The target was a universal stress protein from a bacterium, and the sequence shown may be one domain of it. Proteins of this family help bacteria withstand stressful conditions. The site lay across helices, strands and loops, and combined acidic residues, an arginine pair and a few exposed leucines. The binder was a nanobody, a single antibody domain that grips its target mainly through three loops, CDR1, CDR2 and CDR3.

Target sequence: MLPVKRILVPTDFSEPAKAAFQTAVELARHFSSQLLLVHAVPPVPVPYEPMISPAPSFDITSYLQELINGSKQTLETYAREHVPPGVAATTSVSAGDPAFEILRLAQELEADLIVIATHGRGGWRRFLFGSVAEKVVREAECPVLVVHAPKSKGKDQAGQV

Starting nanobody sequence: QVQLVETGGGLVQTGGSLRLSCKASGRTSSIRIMGWFRQAPGKERDFVAKISWEVGVTTYADSVKGRFTISRDNASNMVYLLMNNLKPEDTAVYYCAALVRLTPRQRPPSSYDYWGQGTQVTVSS

Backbone model:
């Protein structure tokens, strides 16, 4: 059905994202696909306090560069540790709204499939999708596989209602 | 507002190698994809290889896969095409092209926004 040559797998390094990554790896092994492992550094408001600065004097460009470089190292280490031999992988870190960056990269890199996690906890009706996954599902031009995280042990047993 | 200049063409014997270079200048920060195309005498311009500028993901035409390698150096605004095991069928004018706007999924050669003047590659028997 699909020539699954390129699989884009976004990550925020959370446990749900790790589950999506593992599924993407299994698919890539089966279809001999290239993994495109991506992380978006979301826009984060710089703290602004009147006692420190009445106007932005913070060097946002240098701050964002440091965040991007740190994220690149983290993502490269993650890929080196968790992508098995024989699976081709490429890593990319960008700055911007995560959903927009995922959609942009999927188009630019010609991804055949996006594999993305949701933040479902307890019942899926209460946490249908995180805002990123919902937007990606609605707007992607290629198939999207949504992966639910396995349930956590221990702490979640008391709250199952 | 992007200018592209190819260099490195020439005459080479069958089985030989060449490396083409493409220097981008002008508003190079807008470049999304760089590509190499070729046009043999009496034929239409054909896709050879492309590379995403930001990420470095490559795509090759089947006829050159395993023999040609596209690479880039963002710091110097250069794109390269290393051509190994050249065949007489590879004889063509080679063009560097830049895409600065993503278009719908159809990406024919006419979708690239900027083109170089071309460099001749001739592979003799």
């Amino acid at each position: 059905m699909l020539p699954v040559k390129r699989i884009l797998v976004p990550t925020d390094f959370s446990e749900p994202a790790k589950a999506a990554f593992q599924t993407a790896v299994e698919l890539a092994r089966h279809f001999s696909s290239q993994l495109l492992l991506v992380h978006a550094v979301p826009p984060v408001p710089v703290p602004y306090e009147p006692m420190i600065s009445p106007a932005p004097s913070f060097d946002i460009t240098s701050y964002l560069q440091e965040l991007i470089n740190g994220s690149k190292q983290t993502l490269e280490t993650y890929a080196r540790e968790h992508v098995p031999p024989g699976v081709a992988a490429t890593t990319s870190v960008s700055a911007g709204d995560p959903a927009f960056e995922i959609l942009r990269l999927a188009q630019e890199l010609e991804a055949d499939l996006i594999v993305i996690a949701t933040h479902g906890r307890g019942g899926w009706r209460r946490f249908l999708f995180g805002s990123v996954a919902e937007k990606v599902v609605r707007e992607a031009e290629c198939p999207v596989l949504v992966v639910h995280a396995p349930k956590s042990k221990g702490k979640d047993q008391a709250g199952q209602v | 507002q992007v200018q592209l200049v190819e260099t490195g063409g020439g005459l080479v014997q069958t089985g030989g190698s060449l490396r083409l270079s493409c220097k981008a200048s002008g508003r190079t920060s807008s470049i999304r994809i760089m590509g190499w195309f070729r046009q043999a005498p009496g034929k239409e311009r054909d896709f050879v290889a492309k590379i995403s500028w930001e990420v470095g993901v490559t795509t090759y035409a089947d006829s050159v896969k395993g023999r040609f390698t596209i690479s880039r150096d963002n710091a110097s605004n250069m794109v390269y095409l290393l051509m190994n095991n050249l065949k007489p069928e590879d004889t063509a004018v080679y063009y560097c092209a830049a895409l600065v706007r993503l278009t719908p999924r159809q990406r024919p050669p006419s979708s690239y926004d900027y083109w170089g003047q071309g460099t001749q590659v001739t592979v003799s028997s």

Residues were numbered sequentially along each chain. On the target, the site included Glu101, Arg104, Leu105, Gln107, Glu108 and Leu109 in helices, Arg6, Leu36 and Ser92 in strands, and Glu110, Asp112 and Glu141 in loops. In the starting nanobody, Lys50 and Arg107 formed salt bridges with the target's Glu110, Glu54 formed one with its Arg104, and Val55 and Val57 lay against its Leu109. All structures and effects described here are model predictions, plausible but not verified by experiment.

The first design carried four substitutions: serine 52 to histidine in CDR2, and leucine 102 to proline, threonine 103 to arginine and proline 104 to arginine in CDR3. Ser52 had only grazed the target's Glu108 and Leu109, Leu102 had rested on Gln107 and Glu108, Thr103 had made a backbone hydrogen bond to Gln107, and Pro104 had touched nothing lasting. The set was predicted to be beneficial, and this design became the parent. His52 now hydrogen-bonded to Glu108 and lay against Leu109, while Pro102 kept only Glu108 and Arg103 kept the backbone bond. The new polar contact with an acidic residue may have helped, but the four changes were not separated here.

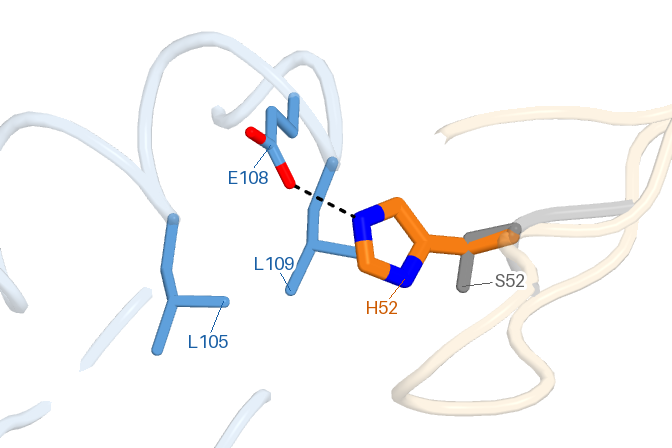
Serine 52 to histidine, with the old side chain in gray, the new one in orange and the target's Leu105, Glu108 and Leu109 in blue. In every panel, a dashed line is a polar contact in that particular model; only those that persist from model to model count as bonds in the text.

The next design changed two CDR3 residues of the parent: arginine 103 to tyrosine and arginine 105 to lysine. Arg103 had made a backbone hydrogen bond to the target's Gln107, and Arg105 had no steady partner. The pair was predicted to be neutral, so the parent stayed. Tyr103 lay against the target's Leu103, Arg104 and Gln107, and Lys105 came only loosely near Glu139. The aromatic contacts may simply have offset the lost hydrogen bond.

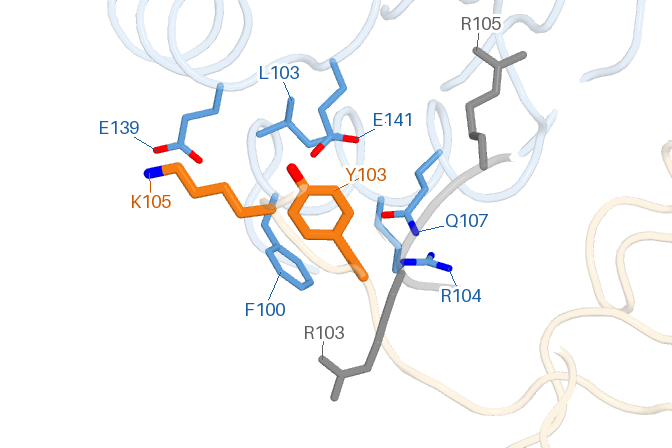
Arginine 103 to tyrosine and arginine 105 to lysine, with the old binder laid onto the new pose, near the target's Gln107, Arg104 and Glu139.

A single substitution followed, histidine 52 to serine. In the parent, His52 hydrogen-bonded to the target's Glu108 and rested on Glu108 and Leu109. The change was predicted to be strongly deleterious, and the parent was kept. Ser52 made just a slight contact with Leu109, and the binder's Lys65 now sat near the target's Lys5, a like-charge pairing. Serine was probably too small to replace the histidine's contacts.

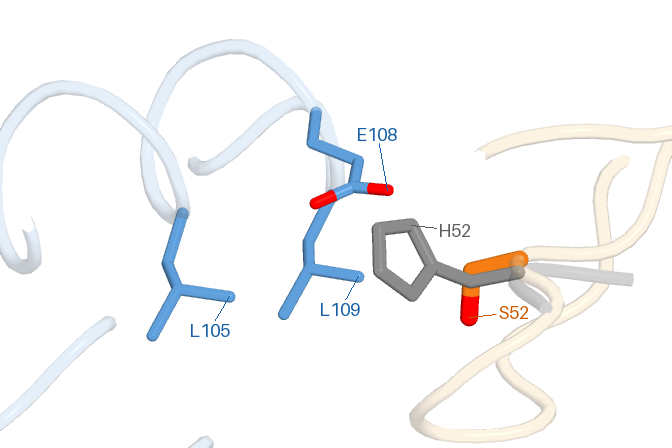
Histidine 52 to serine, beside the target's Leu105, Glu108 and Leu109.

Glutamate 54 to glycine, also in CDR2, was tried next. Glu54 formed a salt bridge with the target's Arg104, though it also sat near the like-charged Glu108. Predicted affinity decreased greatly, and the parent was unchanged. Gly54 held no steady contact, although the binder's Ile33 now touched Glu108. Glycine has no side chain to carry a charge, so the loss of the salt bridge is the likely reason.

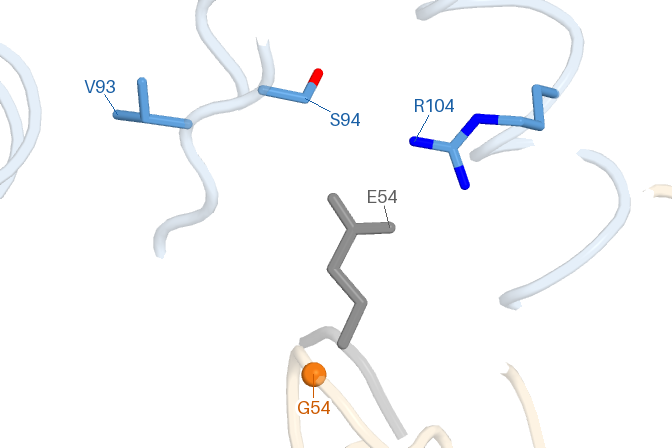
Glutamate 54 to glycine, beside the target's Val93, Ser94 and Arg104.

The neighboring residue was then changed, tryptophan 53 to leucine. Trp53 had no steady contact with the target. The substitution was expected to enhance affinity, and the design carrying it became the new parent. Leu53 made no steady contact either, so the interface does not explain the gain.

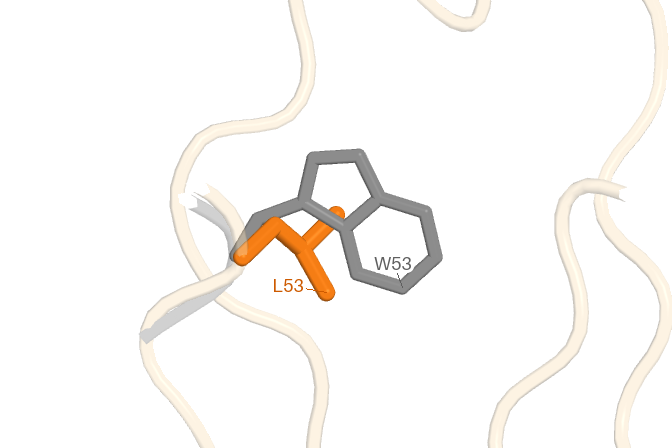
Tryptophan 53 to leucine, where no target residue is close enough to be drawn.

Two substitutions came together in the next design: arginine 32 to tyrosine in CDR1 and valine 55 to arginine in CDR2. Arg32 formed a salt bridge with the target's Glu108 but sat close to its Arg104, while Val55 lay against Ser92 and Leu109. The pair was predicted to be strongly deleterious, and the parent stood. The model gave no reliable placement, so new contacts cannot be read. A charged side chain was probably a poor replacement for valine beside a leucine, but the two effects were not separated.

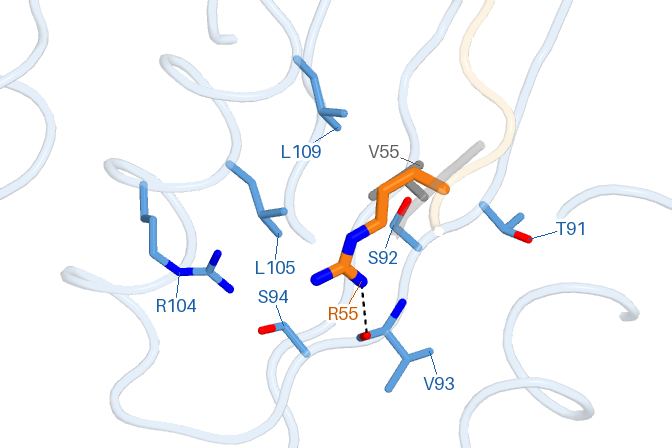
Valine 55 to arginine, near the target's Ser92, Arg104, Leu105 and Leu109.

Another design combined glutamate 54 to phenylalanine, threonine 59 to valine, arginine 104 to tryptophan and arginine 105 to lysine. Glu54 held its salt bridge with the target's Arg104, Thr59 hydrogen-bonded to Arg6, Arg104 of the binder rested on Glu141, and Arg105 lightly met Glu110, Ala111 and Asp112. Predicted affinity fell sharply, leaving the parent in place. Its binding arrangement could not be trusted in detail. Phenylalanine cannot form a salt bridge, which may account for part of the loss.

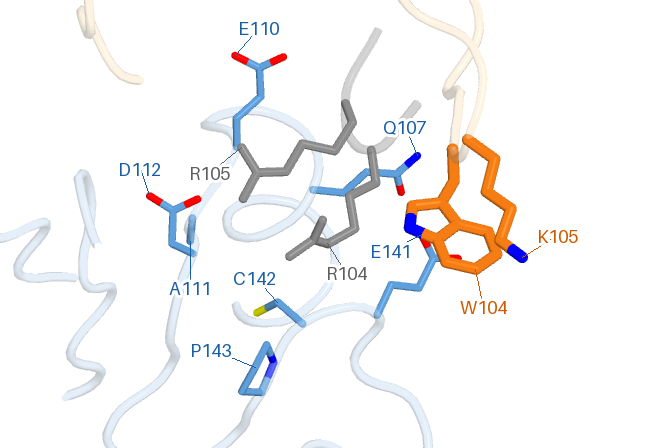
Arginine 104 to tryptophan and arginine 105 to lysine, laid onto the earlier design's pose, near the target's Gln107, Glu110, Asp112 and Glu141.

Arginine 107 to lysine was tested alone in CDR3. In this parent, Arg107 no longer had a steady contact with the target. The substitution was predicted to be neutral, and the parent was retained. Lys107 likewise found no steady partner, which fits a change that kept the charge at a position doing little.

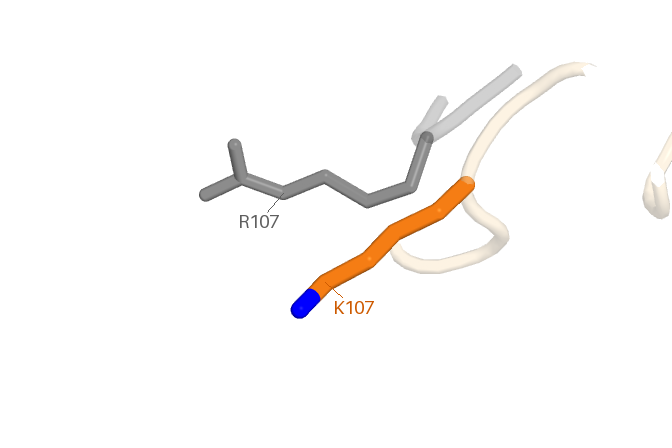
Arginine 107 to lysine, where no target residue is close enough to be drawn.

Four substitutions were then joined: lysine 50 to methionine, histidine 52 to tyrosine, arginine 103 to proline and arginine 105 to lysine. Lys50 formed a salt bridge with the target's Glu110, His52 hydrogen-bonded to Glu108, Arg103 lightly touched Gln107, and Arg105 lay loosely by Glu110 and Asp112. The combination was expected to reduce affinity severely, so the parent remained. No dependable pose emerged. Methionine has no charge to offer Glu110, one plausible contributor among four.

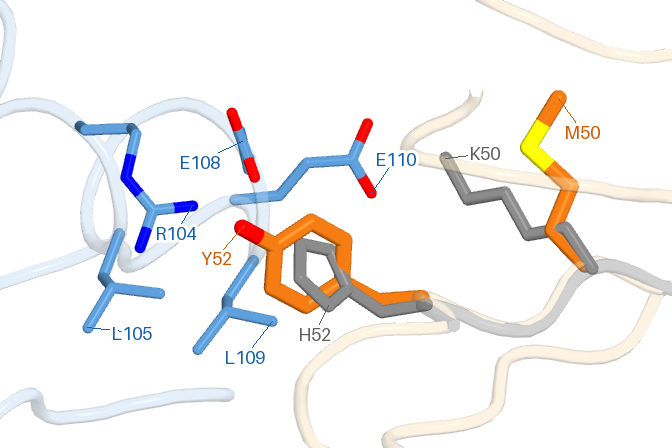
Histidine 52 to tyrosine and lysine 50 to methionine, laid onto the earlier design's pose, near the target's Glu108, Leu109 and Glu110.

The following design paired threonine 58 to tryptophan in CDR2 with arginine 104 to leucine in CDR3. Thr58 made a backbone hydrogen bond to the target's Arg6, and the binder's Arg104 rested on Glu141. This pair was predicted to be strongly deleterious, and the parent did not change. Again the modelled placement was too uncertain to interpret. Tryptophan's bulk may have disturbed the loop, or the lost positive charge near Glu141 may have mattered.

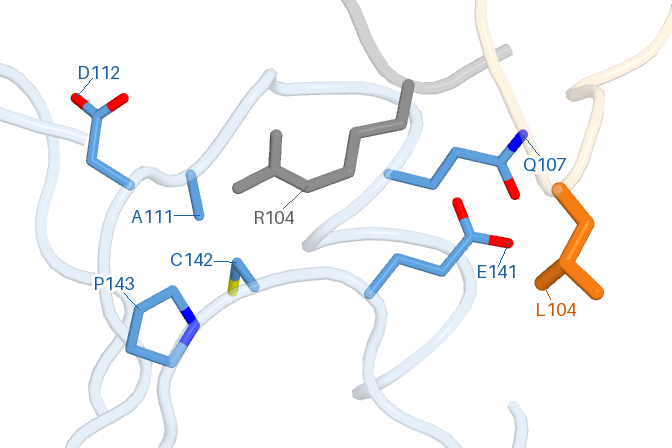
Arginine 104 to leucine, laid onto the earlier design's pose, near the target's Gln107, Asp112 and Glu141.

Next came histidine 52 to serine, proline 102 to leucine, arginine 103 to threonine and arginine 104 to proline, which restored the starting residues at four positions while keeping Leu53. His52 held Glu108, Pro102 made a backbone hydrogen bond to Gln107 and touched Glu108, Arg103 brushed Gln107, and the binder's Arg104 met Glu141. Predicted affinity dropped heavily, and the parent held. Ser52 only skimmed Leu109, the three CDR3 residues had no steady contacts, and Lys65 again neared the target's Lys5. Loss of histidine's polar contact probably contributed, as the same change was harmful alone.

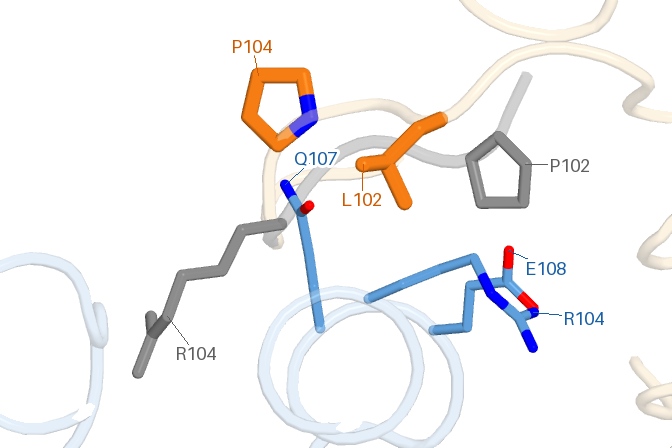
Arginine 104 to proline and proline 102 to leucine, with the old binder laid onto the new pose, near the target's Arg104, Gln107 and Glu108.

Arginine 32 to valine then tested CDR1 alone. Arg32 formed a salt bridge with the target's Glu108 and sat close to the like-charged Arg104. The result was predicted to be neutral, and the parent carried on. Val32 still touched Glu108. Losing the attraction to one residue and the repulsion from the other may have roughly balanced.

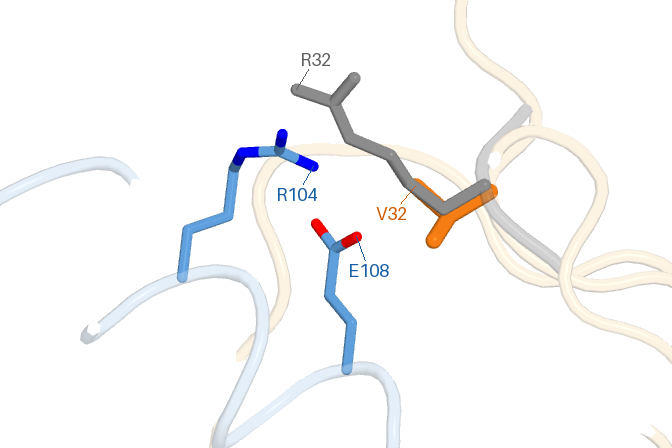
Arginine 32 to valine, beside the target's Arg104 and Glu108.

Two loops changed together in the next design: threonine 59 to tryptophan in CDR2 and arginine 104 to histidine in CDR3. Thr59 hydrogen-bonded to the target's Arg6, and the binder's Arg104 rested on Glu141. The pair was predicted to be beneficial, and this design became the parent. Trp59 spread over Arg6, Leu109 and Glu110 and hydrogen-bonded to Glu110, while His104 only grazed Gln107. Tryptophan's large surface is the likelier source of the gain, though the two changes were not separated.

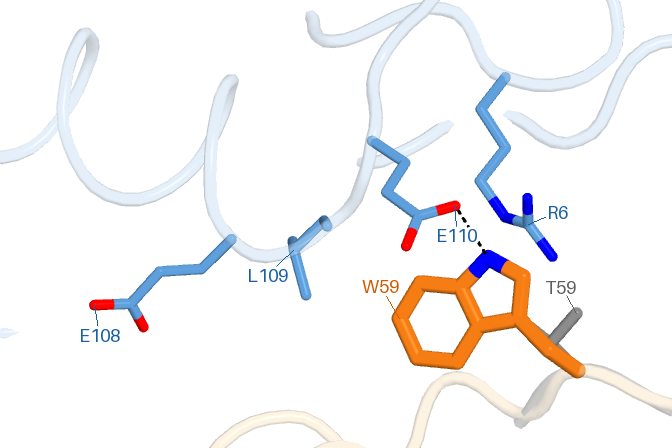
Threonine 59 to tryptophan, near the target's Arg6, Glu108, Leu109 and Glu110.

Glutamate 54 to tyrosine was tried singly. Glu54 kept its salt bridge with the target's Arg104 despite the nearby acidic Glu101 and Glu108. Affinity was expected to be greatly reduced, and the parent stayed. Tyr54 gained no steady contact, and contacts by Arg32, His52 and Pro102 were also lost. An uncharged ring probably could not replace the carboxylate opposite an arginine.

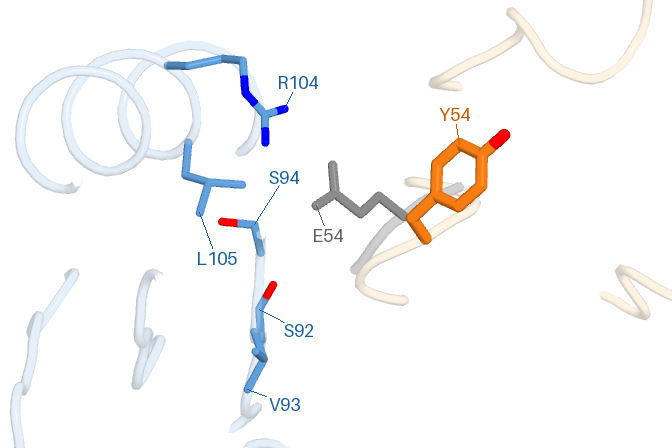
Glutamate 54 to tyrosine, near the target's Ser92, Ser94, Arg104 and Leu105.

A broader design joined arginine 32 to histidine, glutamate 54 to methionine, valine 55 to phenylalanine and proline 102 to threonine. Arg32 and Glu54 held salt bridges with Glu108 and Arg104 of the target, Val55 lay on Ser92 and Leu109, and Pro102 made a backbone hydrogen bond to Gln107. The outcome was predicted to be strongly deleterious, with the parent retained. Phe55 touched more of the target, including Leu36, Leu105 and Leu109, and Met54 met Ser92 and Leu105. Yet both salt bridges vanished, and Val57, Thr58 and Trp59 lost contacts. Added greasy contact apparently did not repay those losses.

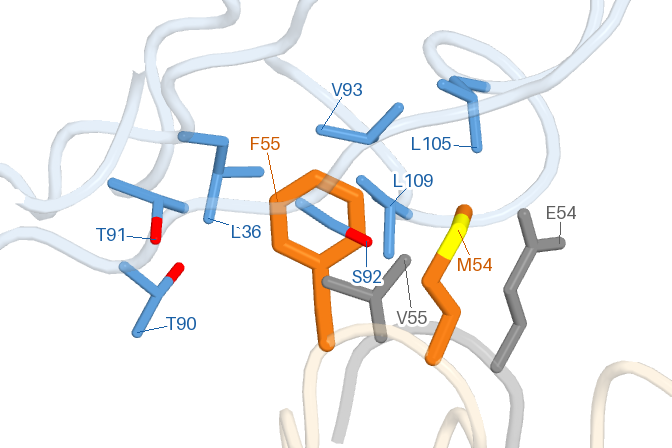
Valine 55 to phenylalanine and glutamate 54 to methionine, near the target's Leu36, Ser92, Leu105 and Leu109.

Arginine 105 to leucine was examined alone. In this parent, Arg105 formed salt bridges with the target's Glu110 and Asp112. The substitution was predicted to be deleterious, and the parent was kept. Leu105 of the binder had no steady contact, and Pro102 lost its backbone hydrogen bond. Leucine cannot pair with acidic residues, which plausibly explains the decline.

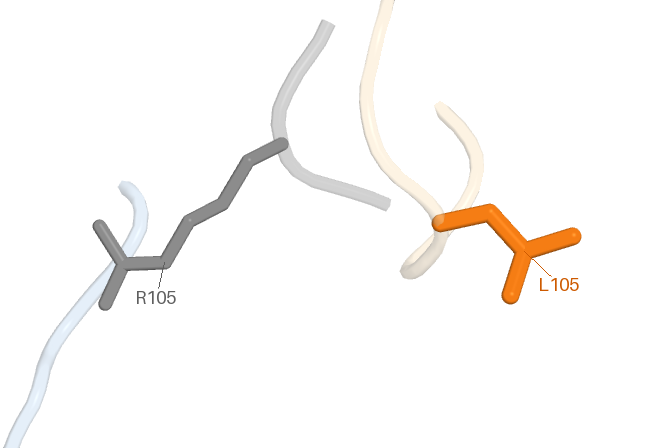
Arginine 105 to leucine, with the old binder laid onto the new pose, where no target residue is close enough to be drawn.

The next design combined tryptophan 59 to threonine, arginine 103 to threonine, histidine 104 to proline and arginine 105 to glycine. Trp59 covered Arg6, Leu109 and Glu110, Arg103 made a backbone hydrogen bond to Gln107, His104 grazed Gln107, and Arg105 bridged to Glu110 and Asp112. Predicted affinity decreased greatly, so the parent was not replaced. Thr59 made only slight contact with Arg6 and Glu110, and the three CDR3 replacements held nothing steady. Lost aromatic surface and lost charge may both have counted.

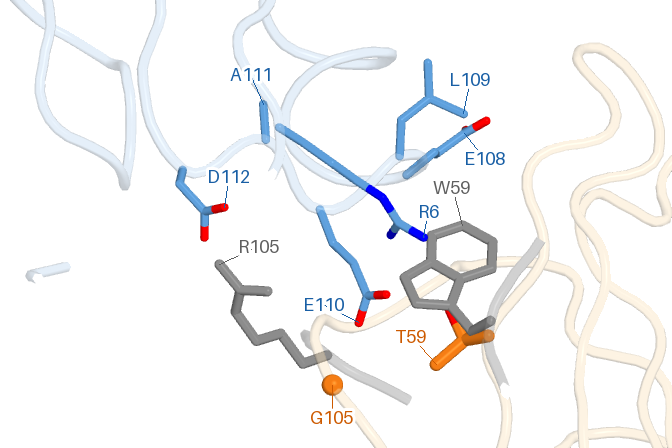
Tryptophan 59 to threonine and arginine 105 to glycine, near the target's Arg6, Leu109, Glu110 and Asp112.

The last design carried valine 55 to isoleucine, valine 57 to isoleucine, arginine 105 to tyrosine and arginine 107 to lysine. Val55 lay on Ser92 and Leu109, Val57 on Arg6 and Leu109, Arg105 bridged to Glu110 and Asp112, and Arg107 lightly touched Glu110. The set was predicted to be strongly deleterious, and the parent remained. Ile55 kept its contacts, but Ile57, Tyr105 and Lys107 touched the target only lightly. The binder shifted, and Glu54 lost its salt bridge with Arg104. The missing charge pairs are a likely part of the cause.

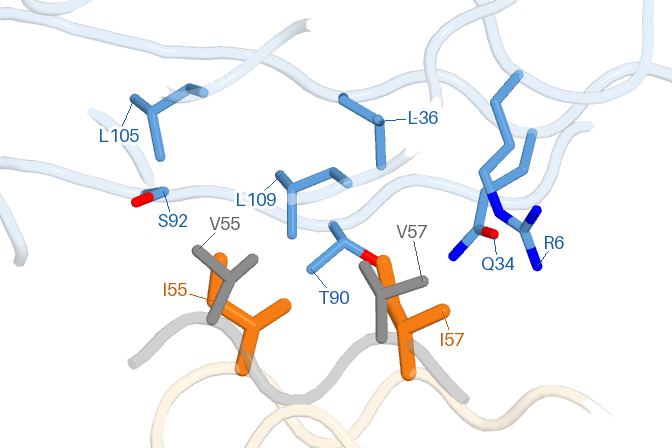
Valine 55 to isoleucine and valine 57 to isoleucine, near the target's Arg6, Leu36, Ser92 and Leu109.

The best design overall was therefore the parent that gained Trp59 and His104, and its predicted affinity was far higher than that of the starting nanobody: QVQLVETGGGLVQTGGSLRLSCKASGRTSSIRIMGWFRQAPGKERDFVAKIHLEVGVTWYADSVKGRFTISRDNASNMVYLLMNNLKPEDTAVYYCAALVRPRHRQRPPSSYDYWGQGTQVTVSS

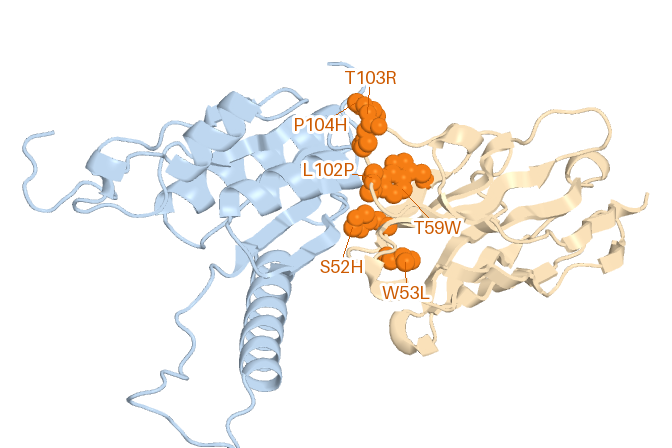
The whole final complex, with the target in pale blue, the binder in pale orange and the side chains that differ from the start as orange spheres.

For this target, the predictions favor a binder that matches charges around a small greasy patch. The clearest needs are in CDR2. Position 54 wants an acidic side chain facing the target's Arg104, since glycine and tyrosine each failed alone. Position 52 favors histidine beside Glu108 and Leu109, and serine there was harmful by itself. Position 105 in CDR3 favors arginine near Glu110 and Asp112. Leucine was worse alone, while lysine was tested only in combinations.

Other lessons are less certain because changes came together. Tryptophan at 59 looks favorable for covering Arg6, Leu109 and Glu110. Valine at 55 and 57 seems to suit the patch around Leu109, and lysine at 50 suits Glu110. Proline at 102 and arginine at 103 belong to the best design, but their separate value is unknown. Positions 32 and 107 tolerated valine and lysine respectively, and leucine at 53 helped without a visible contact.

The predictions advise against giving up the charge at 54 or 105, shrinking residue 52, or trading salt bridges for extra greasy contact.